# Reading an antibody interface on a UPF0102 protein

Target, UPF0102 protein E4J94_08905 from Weeksellaceae (possibly a single domain): MSVSYDFGREAEEFAVNYLMEKGYKILARNYFYRKAEIDIIAQLETEIIIIEVKARTSNYISEPETAVNMNKKKLLILAADDFIQKNNFISDVRFDILALLKKQQSWSVKHIINAFNASEI

Starting antibody Fv: VH: QVQLLQGGAGLLKPSETLSLTCAVYGGSVSGYFWSWIRQPPGKGLEWIGEIYNSGAAFYNPSLESRISISVDTSKNQVFLRVRFVTAADTAVYFCSGPEAGTQRDYAFSIWGQGTMVTVSS VL: DIVMTQSPLSLPVTPGEPASISCRSSQSLLNSNGLNILVWYLQKPGQAPHLLIYLASNRYSGVPGRFSGSGSGTDFTLKISRVEVEDVGVYYCMQDFSEATTFGQGTKLEIK

The predicted pose of the binder on its target:
């Protein structure tokens, strides 16, 4: 595995633990449907939460943390709909970004709740 | 079993708009994704684009400016439009989609019979 | 776009003999779940294509057992253990990994 691949796996593991400590139930990781991939699907109370994990090692930001291009949004919504249908959920769906910055011995976390919604599409 | 019946054969003049229909029988157009693929005479397959029940559509970048794909749930039909046709758009056009209620969402398992479209010189 | 390259482009075969078709992609089709998003189709003369193999190695329902798919990442192979006359046609590989689906050029299998 490459260094970038190991970093991404480490970030995702941290994200899962972080969400569980905050009371989220993890429903799926790396959920694929067609051309779409969701990093983490979680549940909080009755709501289904679609989480995109964005991890970096530098505090340099070339784009706002909430930036998700239109095609990526379409893909995330598509995969979320598939997950809901196949698992017979009737829950509301929320789209979050979990922005992680790797520091020497720890992670800095910014959890952007409701980063976008399906009506933007 | 779901069947796809394509409408019409076409002879078009350059600059006209190609309009094709794909009628879905034995199932609902809802809950599926639908794709269009074309094949110029004696040549290989070229993906045109696809549309999901959500209304999200994805197009071949080389054709994107001239293509639209839509679904009419009341008529249980899928549509393809290609604007400003030229002789290069002469091809057999196929519609396709996945088999209902299957794990084969990763492939085009159901195909229409094909519609020959000829653009005169 | 991901370029799909098939070889050979023409494959004459004697019935009863094996056949093998290669498909190479310009980038990996292996997703983070370990799935290869590669598909094989057969288009018989005068027909629409029909599905043979999905996810690189899974045989579609009703496809004879003599067909098998293998490979990972960028290199994939379709094998026919014993070619029958009904196997004549053009074989296409397809990737559905990226936003833009692309096909290989096709391999025409014909009887010697």
């Amino acid at each position: 595995m490459s260094v970038s691949y190991d970093f991404g796996r480490e970030a995702e593991e941290f994200a899962v633990n972080y969400l569980m400590e905050k009371g989220y139930k993890i429903l799926a990781r790396n959920y694929f449907y067609r051309k779409a991939e969701i990093d983490i699907i979680a549940q909080l109370e009755t709501e289904i939460i679609i989480i995109e994990v964005k991890a970096r090692t530098s505090n340099y930001i070339s784009e706002p943390e909430t930036a998700v291009n239109m095609n990526k949004k379409k893909l995330l919504i598509l995969a979320a709909d598939d997950f809901i249908q196949k698992n017979n959920f009737i829950s509301d769906v929320r789209f979050d970004i979990l922005a992680l910055l790797k520091k020497q011995q720890s992670w800095s976390v910014k959890h952007i709740i409701n980063a976008f919604n399906a009506s933007e599409i | 079993q779901v069947q796809l019946l394509q409408g019409g054969a076409g002879l078009l003049k350059p600059s006209e708009t190609l309009s094709l229909t794909c009628a879905v029988y034995g199932g609902s157009v809802s809950g599926y994704f639908w794709s269009w693929i074309r094949q110029p005479p004696g040549k290989g397959l070229e993906w045109i684009g696809e549309i999901y029940n959500s209304g999200a559509a994805f197009y071949n970048p080389s054709l994107e400016s001239r293509i639209s794909i839509s679904v009419d749930t009341s008529k249980n039909q899928v549509f393809l439009r290609v604007r400003f046709v030229t002789a290069a758009d002469t091809a057999v056009y196929f519609c396709s989609g996945p088999e209902a209620g299957t794990q084969r969402d990763y492939a085009f398992s159901i195909w229409g019979q094909g519609t020959m479209v000829t653009v005169s010189s | 776009d991901i370029v799909m390259t098939q070889s050979p482009l023409s494959l004459p075969v004697t019935p009863g003999e094996p056949a093998s078709i290669s498909c190479r992609s310009s980038q990996s089709l292996l997703n983070s779940n370990g799935l290869n998003i590669l598909v094989w189709y057969l288009q018989k003369p005068g027909q629409a294509p029909h599905l043979l193999i999905y996810l690189a190695s899974n045989r579609y329902s009703g496809v004879p057992g003599r067909f098998s798919g293998s490979g990972s990442g960028t290199d994939f192979t379709l094998k026919i253990s014993r070619v029958e006359v009904e196997d004549v046609g053009v074989y296409y590989c397809m990737q559905d990994f990226s936003e833009a689906t692309t096909f290989g050029q096709g391999t025409k299998l014909e009887i010697k």

The site spans strand residues F32, Y33 and E37, loop residues R34, K35 and I121, and helical residues N71, K74, L75, I77 and L78. At the start, VH E50 and VL D96 form salt bridges with R34 and K35, while CDR-H2 lies against the helical face.

Antibody residues carry a VH or VL prefix and are numbered sequentially along each chain; unprefixed residues belong to the target. Every structure and binding outcome here is computed, with nothing measured. Each round mutates the reference, the best design so far, and is compared with it.

## Around F32 and R34

Round 1. What happens when VH Y106F removes a hydroxyl from CDR-H3?

Result: Predicted binding is essentially unchanged, and the reference stays. The tyrosine only grazes F32 and R34, and phenylalanine still grazes R34, so the hydroxyl appears to contribute little.

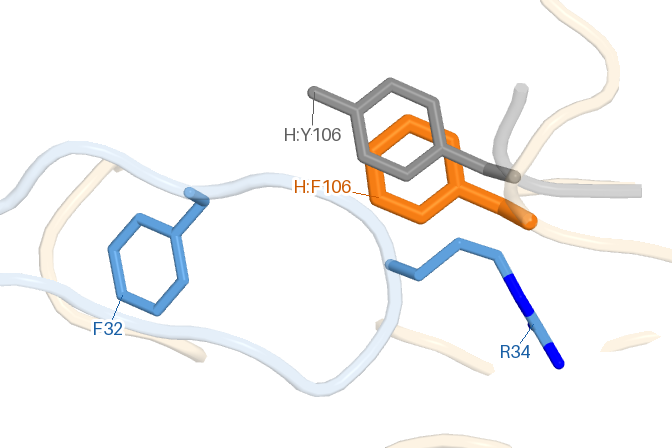
VH Y106F near F32 and R34, with the old side chain gray, the new one orange and target residues blue. Dashes in these pictures mark polar contacts in a single prediction; the text follows the consensus of the predictions, so the two can differ.

Round 2. How does VL N31R, in CDR-L1, affect the design?

Result: Predicted binding is stronger, and this becomes the reference. Arginine keeps asparagine's packing on F32 and adds a hydrogen bond to the R34 backbone. Its longer reach probably helps, and bonding to backbone lets a positive side chain work beside a positive loop.

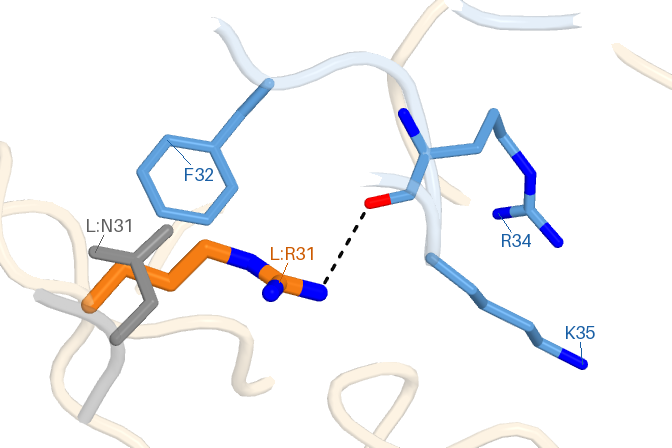
VL N31R with F32, R34 and K35.

## The helical face and the basic loop

Round 3. What follows from VH F58T in CDR-H2?

Result: The modelled interface deteriorates sharply, so the mutation is dropped. Phenylalanine covers N71, K74, L75 and L78, whereas the threonine variant cannot be placed reliably. A small polar side chain probably cannot replace a broad ring against leucines and the hydrocarbon stem of a lysine.

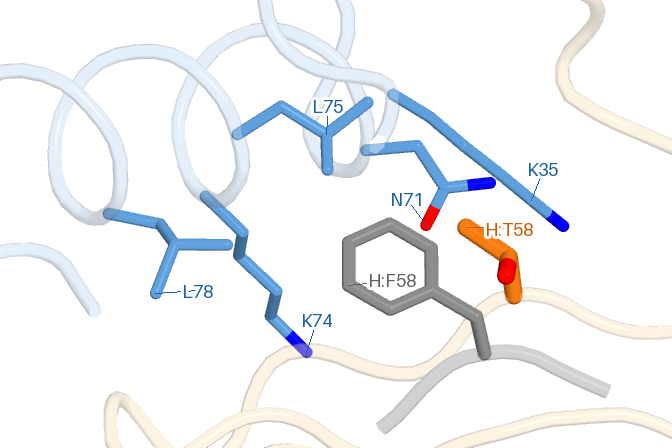
VH F58T with K35, N71, K74, L75 and L78.

Round 4. How does VH R104Q with VL D96K/S98V fare?

Result: It scores far below the reference, which is retained. VH R104 has no persistent contact and VL S98 only brushes K35, but VL D96 pairs with both R34 and K35. Lysine there could repel them, although the binding mode is too uncertain to confirm this and the mutations are not separated.

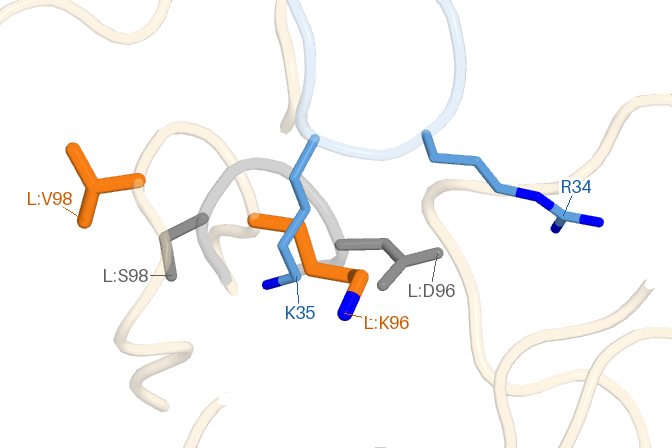
VL D96K/S98V beside R34 and K35.

Round 5. What does VL R31M/S32M/F97S do across CDR-L1 and CDR-L3?

Result: Predicted binding is much weaker, and the set is discarded. Methionine cannot make the side-chain hydrogen bond that VL R31 gives to the R34 backbone. VL S32 and VL F97 touch the target only lightly, though the latter might support its own loop. With no dependable model of the complex, the cause stays open.

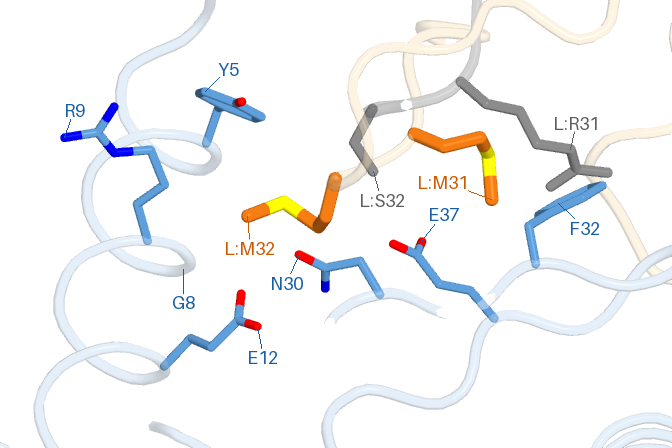
VL R31M/S32M with Y5, G8, R9, E12, N30, F32 and E37.

Round 6. Where does VH Y52W with VL N33M/D96E/F97Y leave the interface?

Result: The design falls far below the reference and is set aside. VH Y52 packs on Y33, R34 and L78 and hydrogen-bonds to R34; tryptophan is bulkier and lacks its hydroxyl. VL D96E keeps the charge but lengthens the side chain, while VL N33M alters a contact with F32. No convincing pose emerges to show which matters.

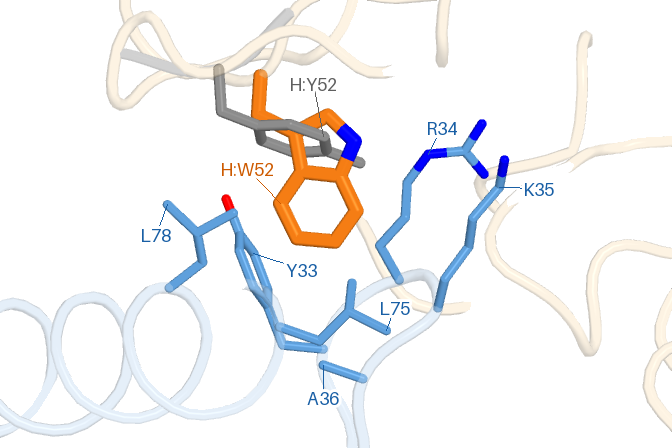
VH Y52W among Y33, R34, K35, A36, L75 and L78.

Round 7. What is the effect of VH Y52S/R104L with VL E99D?

Result: Predicted binding is weaker, so the reference holds. Serine at VH 52 keeps only the L78 contact, and VH 104 remains uninvolved. VL 99 trades L75 packing and a backbone hydrogen bond to K35 for packing and a hydrogen bond with N71. Elsewhere, VH N53 bonds to Y33, VH D105 meets R34 and the VL S98 backbone bonds to K35, while VL R31 loses its bond to R34. The gains apparently fail to offset the losses.

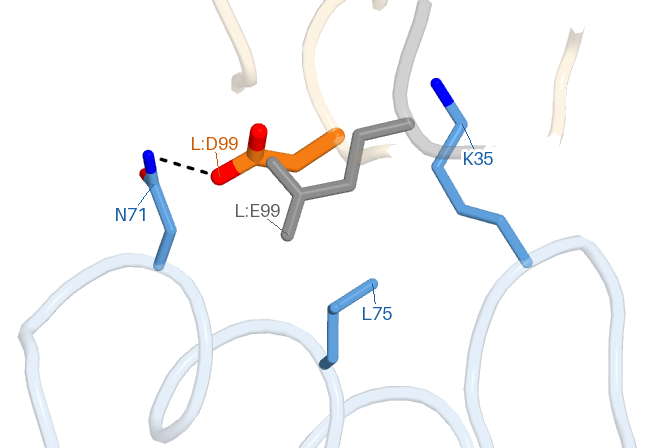
VL E99D with K35, N71 and L75.

Round 8. How does the design respond to VH F58E/D105G with VL R31K?

Result: The modelled interface deteriorates greatly, and nothing is kept. Glutamate replaces the ring on the helical face, glycine removes VH D105's packing on Y33 and salt bridge with K86, and lysine shortens VL 31. The variant has no trustworthy pose. Given round 3, losing the ring could be enough.

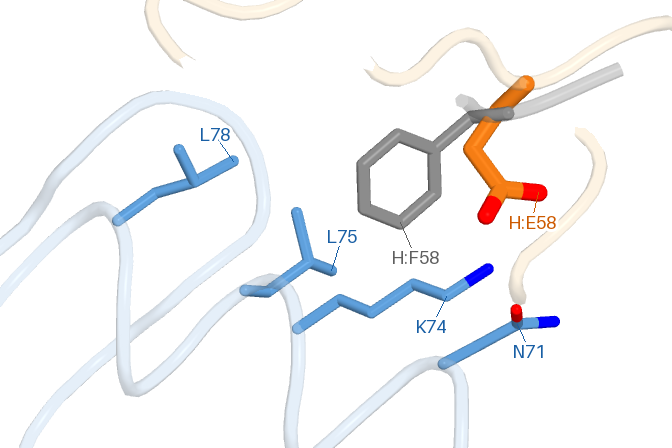
VH F58E facing N71, K74, L75 and L78.

Round 9. What comes of VH F33L/S54Q with VL S98D?

Result: This scores below the reference and is not carried forward. Leucine in CDR-H1 still packs on R34, VH 54 loses its slight touch on L78, and VL 98 still only skims K35. VH Y52 switches its hydrogen bond from R34 to D81, which may signal a less favorable fit around the arginine.

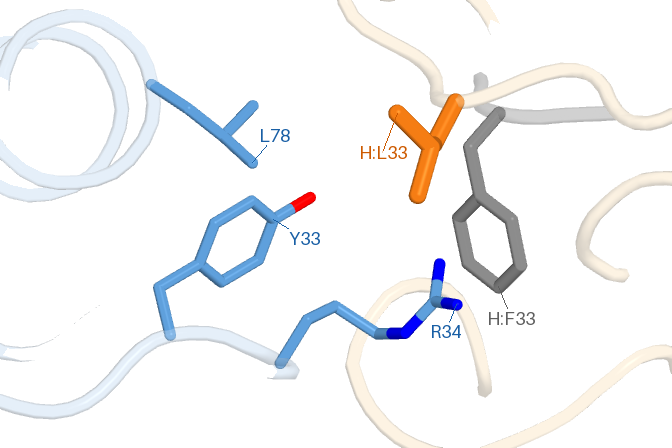
VH F33L with Y33, R34 and L78.

## CDR-H2 and the CDR3 loops

Round 10. What changes with VH A56I in CDR-H2?

Result: The modelled interface improves, giving a new reference. Alanine makes no consistent contact in the preceding reference, whereas isoleucine packs on K74, I77 and I121. Covering this largely nonpolar patch seems to outweigh the loss of VL E99's packing on L75.

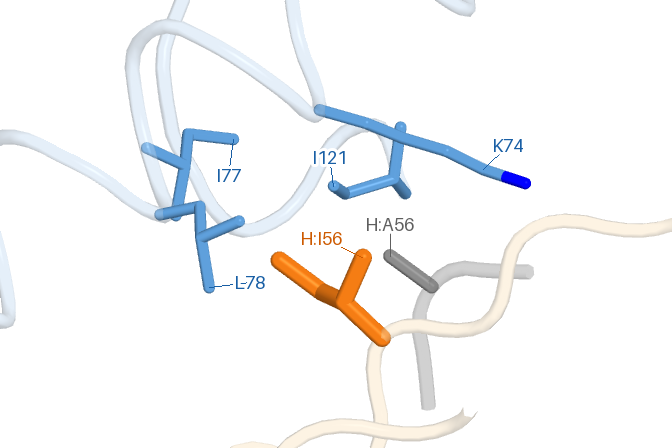
VH A56I with K74, I77, L78 and I121.

Round 11. How does VH Y52K/Y106V/A107E with VL D96K compare?

Result: Predicted binding is far weaker, leaving the reference in place. Both lysines replace partners of R34 with its own charge, so repulsion is plausible. VH Y106 and VH A107 only brush R34 beforehand. The variant's placement is too uncertain to test this explanation.

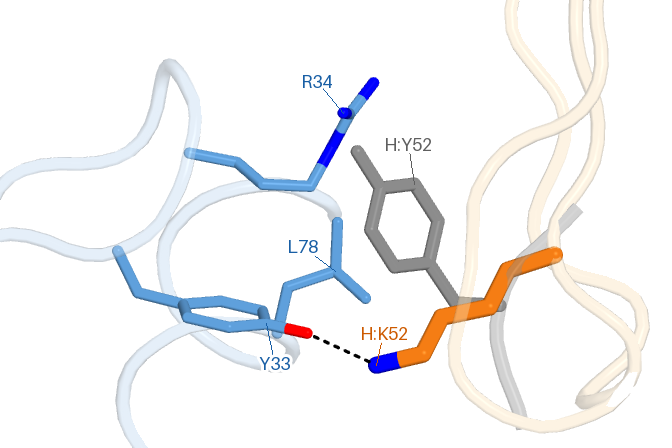
VH Y52K near Y33, R34 and L78.

Round 12. What does VH R104G with VL N33D/E99P produce?

Result: It scores above the reference and takes its place. VH 104 still has no lasting contact, and VL 33 still packs on F32. Proline at VL 99 keeps the backbone hydrogen bond to K35 but gives up glutamate's contacts with N71. VH D105 gains a salt bridge with K86, while VL S32 loses a hydrogen bond to E37. These exchanges do not clearly explain the gain; proline may stiffen CDR-L3.

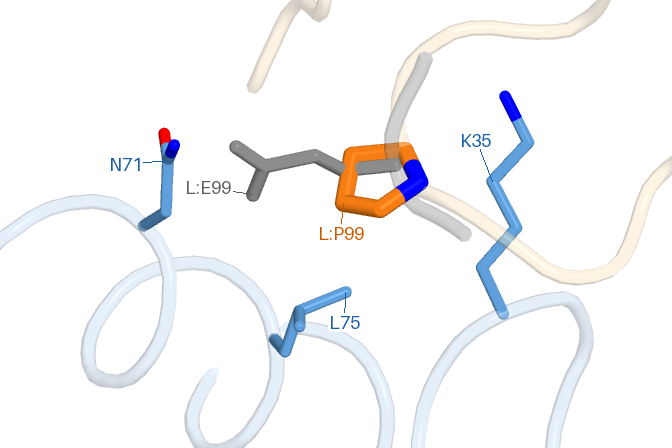
VL E99P with K35, N71 and L75.

Round 13. What happens with VH P98A/A100E and VL D96V/T101S?

Result: Predicted binding is stronger, and the whole set enters the reference. Valine at VL 96 gives up the salt bridges with R34 and K35 and packs on K35, so an acid is not required there. Serine at VL 101 keeps the hydrogen bond to K35. Glutamate at VH 100 adds one to Y33, while VH 98 stays out of contact. VH I56 gains packing on L78 and I121, and VH F58 on N71, but VH D105 loses Y33 and K86. Closer packing may compensate for the lost charge pairs, though no single mutation can take the credit.

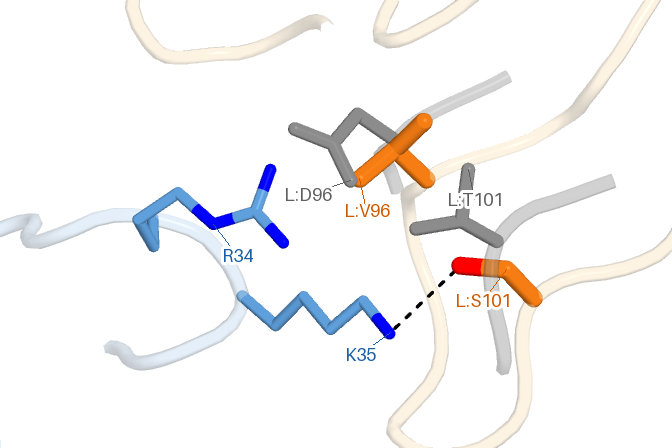
VL D96V/T101S beside R34 and K35.

Round 14. How does VH Y52H/I56V with VL D33W/S98K perform?

Result: The modelled interface deteriorates badly, and the reference stands. Histidine shortens the ring system facing R34, and valine trims the side chain on the nonpolar patch. Tryptophan adds bulk by F32, and lysine adds positive charge where the VL 98 backbone bonds to K35. Any could contribute, since no reliable pose is found.

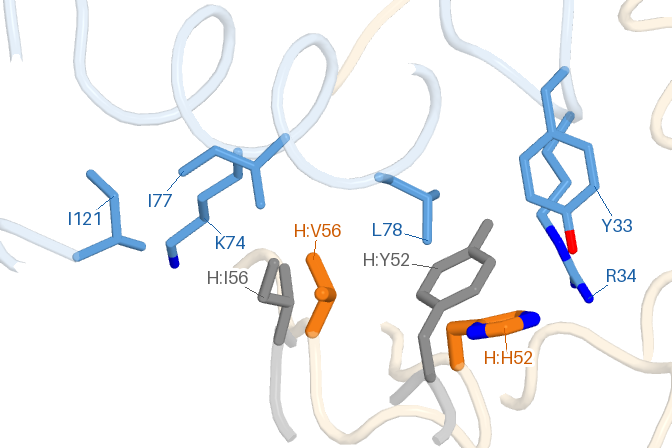
VH Y52H/I56V with Y33, R34, K74, I77, L78 and I121.

Round 15. What does VH Y106F do in the current reference?

Result: It scores about level, and tyrosine stays. Packing on R34 fades to a light touch with phenylalanine, yet the hydroxyl again appears to matter little.

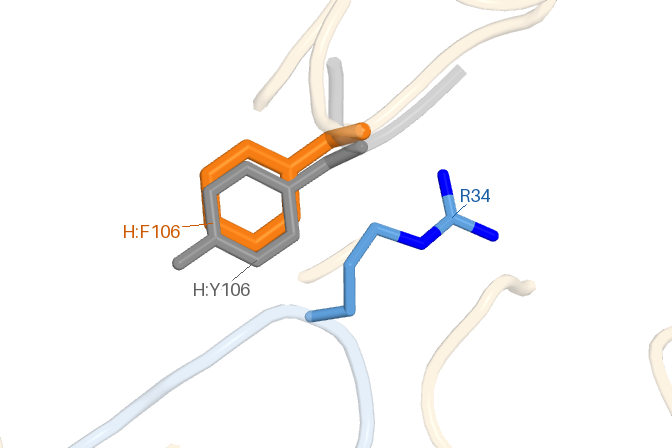
VH Y106F next to R34.

## What the target asks of a binder

The best design overall comes from round 13 and carries VH A56I/P98A/A100E/R104G and VL N31R/N33D/D96V/E99P/T101S. Its predicted binding is far stronger than at the start, and its interface is modelled with confidence.

Final sequence: VH: QVQLLQGGAGLLKPSETLSLTCAVYGGSVSGYFWSWIRQPPGKGLEWIGEIYNSGIAFYNPSLESRISISVDTSKNQVFLRVRFVTAADTAVYFCSGAEEGTQGDYAFSIWGQGTMVTVSS VL: DIVMTQSPLSLPVTPGEPASISCRSSQSLLRSDGLNILVWYLQKPGQAPHLLIYLASNRYSGVPGRFSGSGSGTDFTLKISRVEVEDVGVYYCMQVFSPASTFGQGTKLEIK

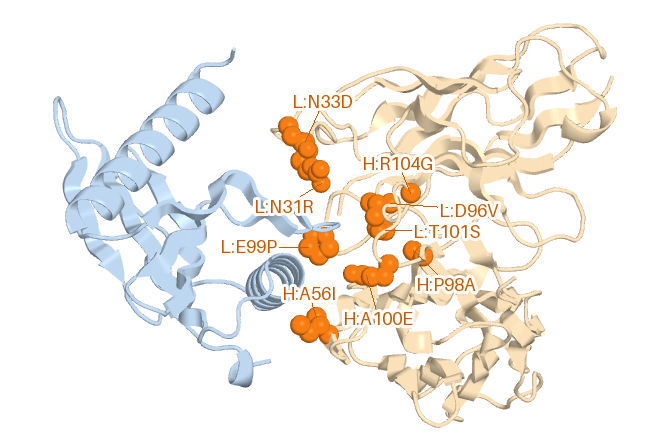
The whole final complex, with the target pale blue, the binder pale orange and side chains that differ from the start as orange spheres.

On the helical face, the predictions favor nonpolar coverage: an aromatic ring at VH 58 and isoleucine at VH 56. At F32 they favor arginine at VL 31, which keeps its packing in the final model although its bond to the R34 backbone is gone. Single mutations support all three choices.

Around R34 and K35, they favor packing combined with polar partners. VH F33 and VH Y52 pack on R34, and VH E50, never varied, supplies the salt bridges. K35 rests against VL V96 and hydrogen-bonds to VL S101 and the backbone of VL 98 and VL 99. Nearby, VH E100 bonds to Y33, while VH 106 accepts either tyrosine or phenylalanine.

The predictions argue against a small or polar residue at VH 58. Less decisively, because these were tried only in combinations, they disfavor replacing VH Y52 or placing lysine at VH 52, VL 96 or VL 98, beside the basic loop.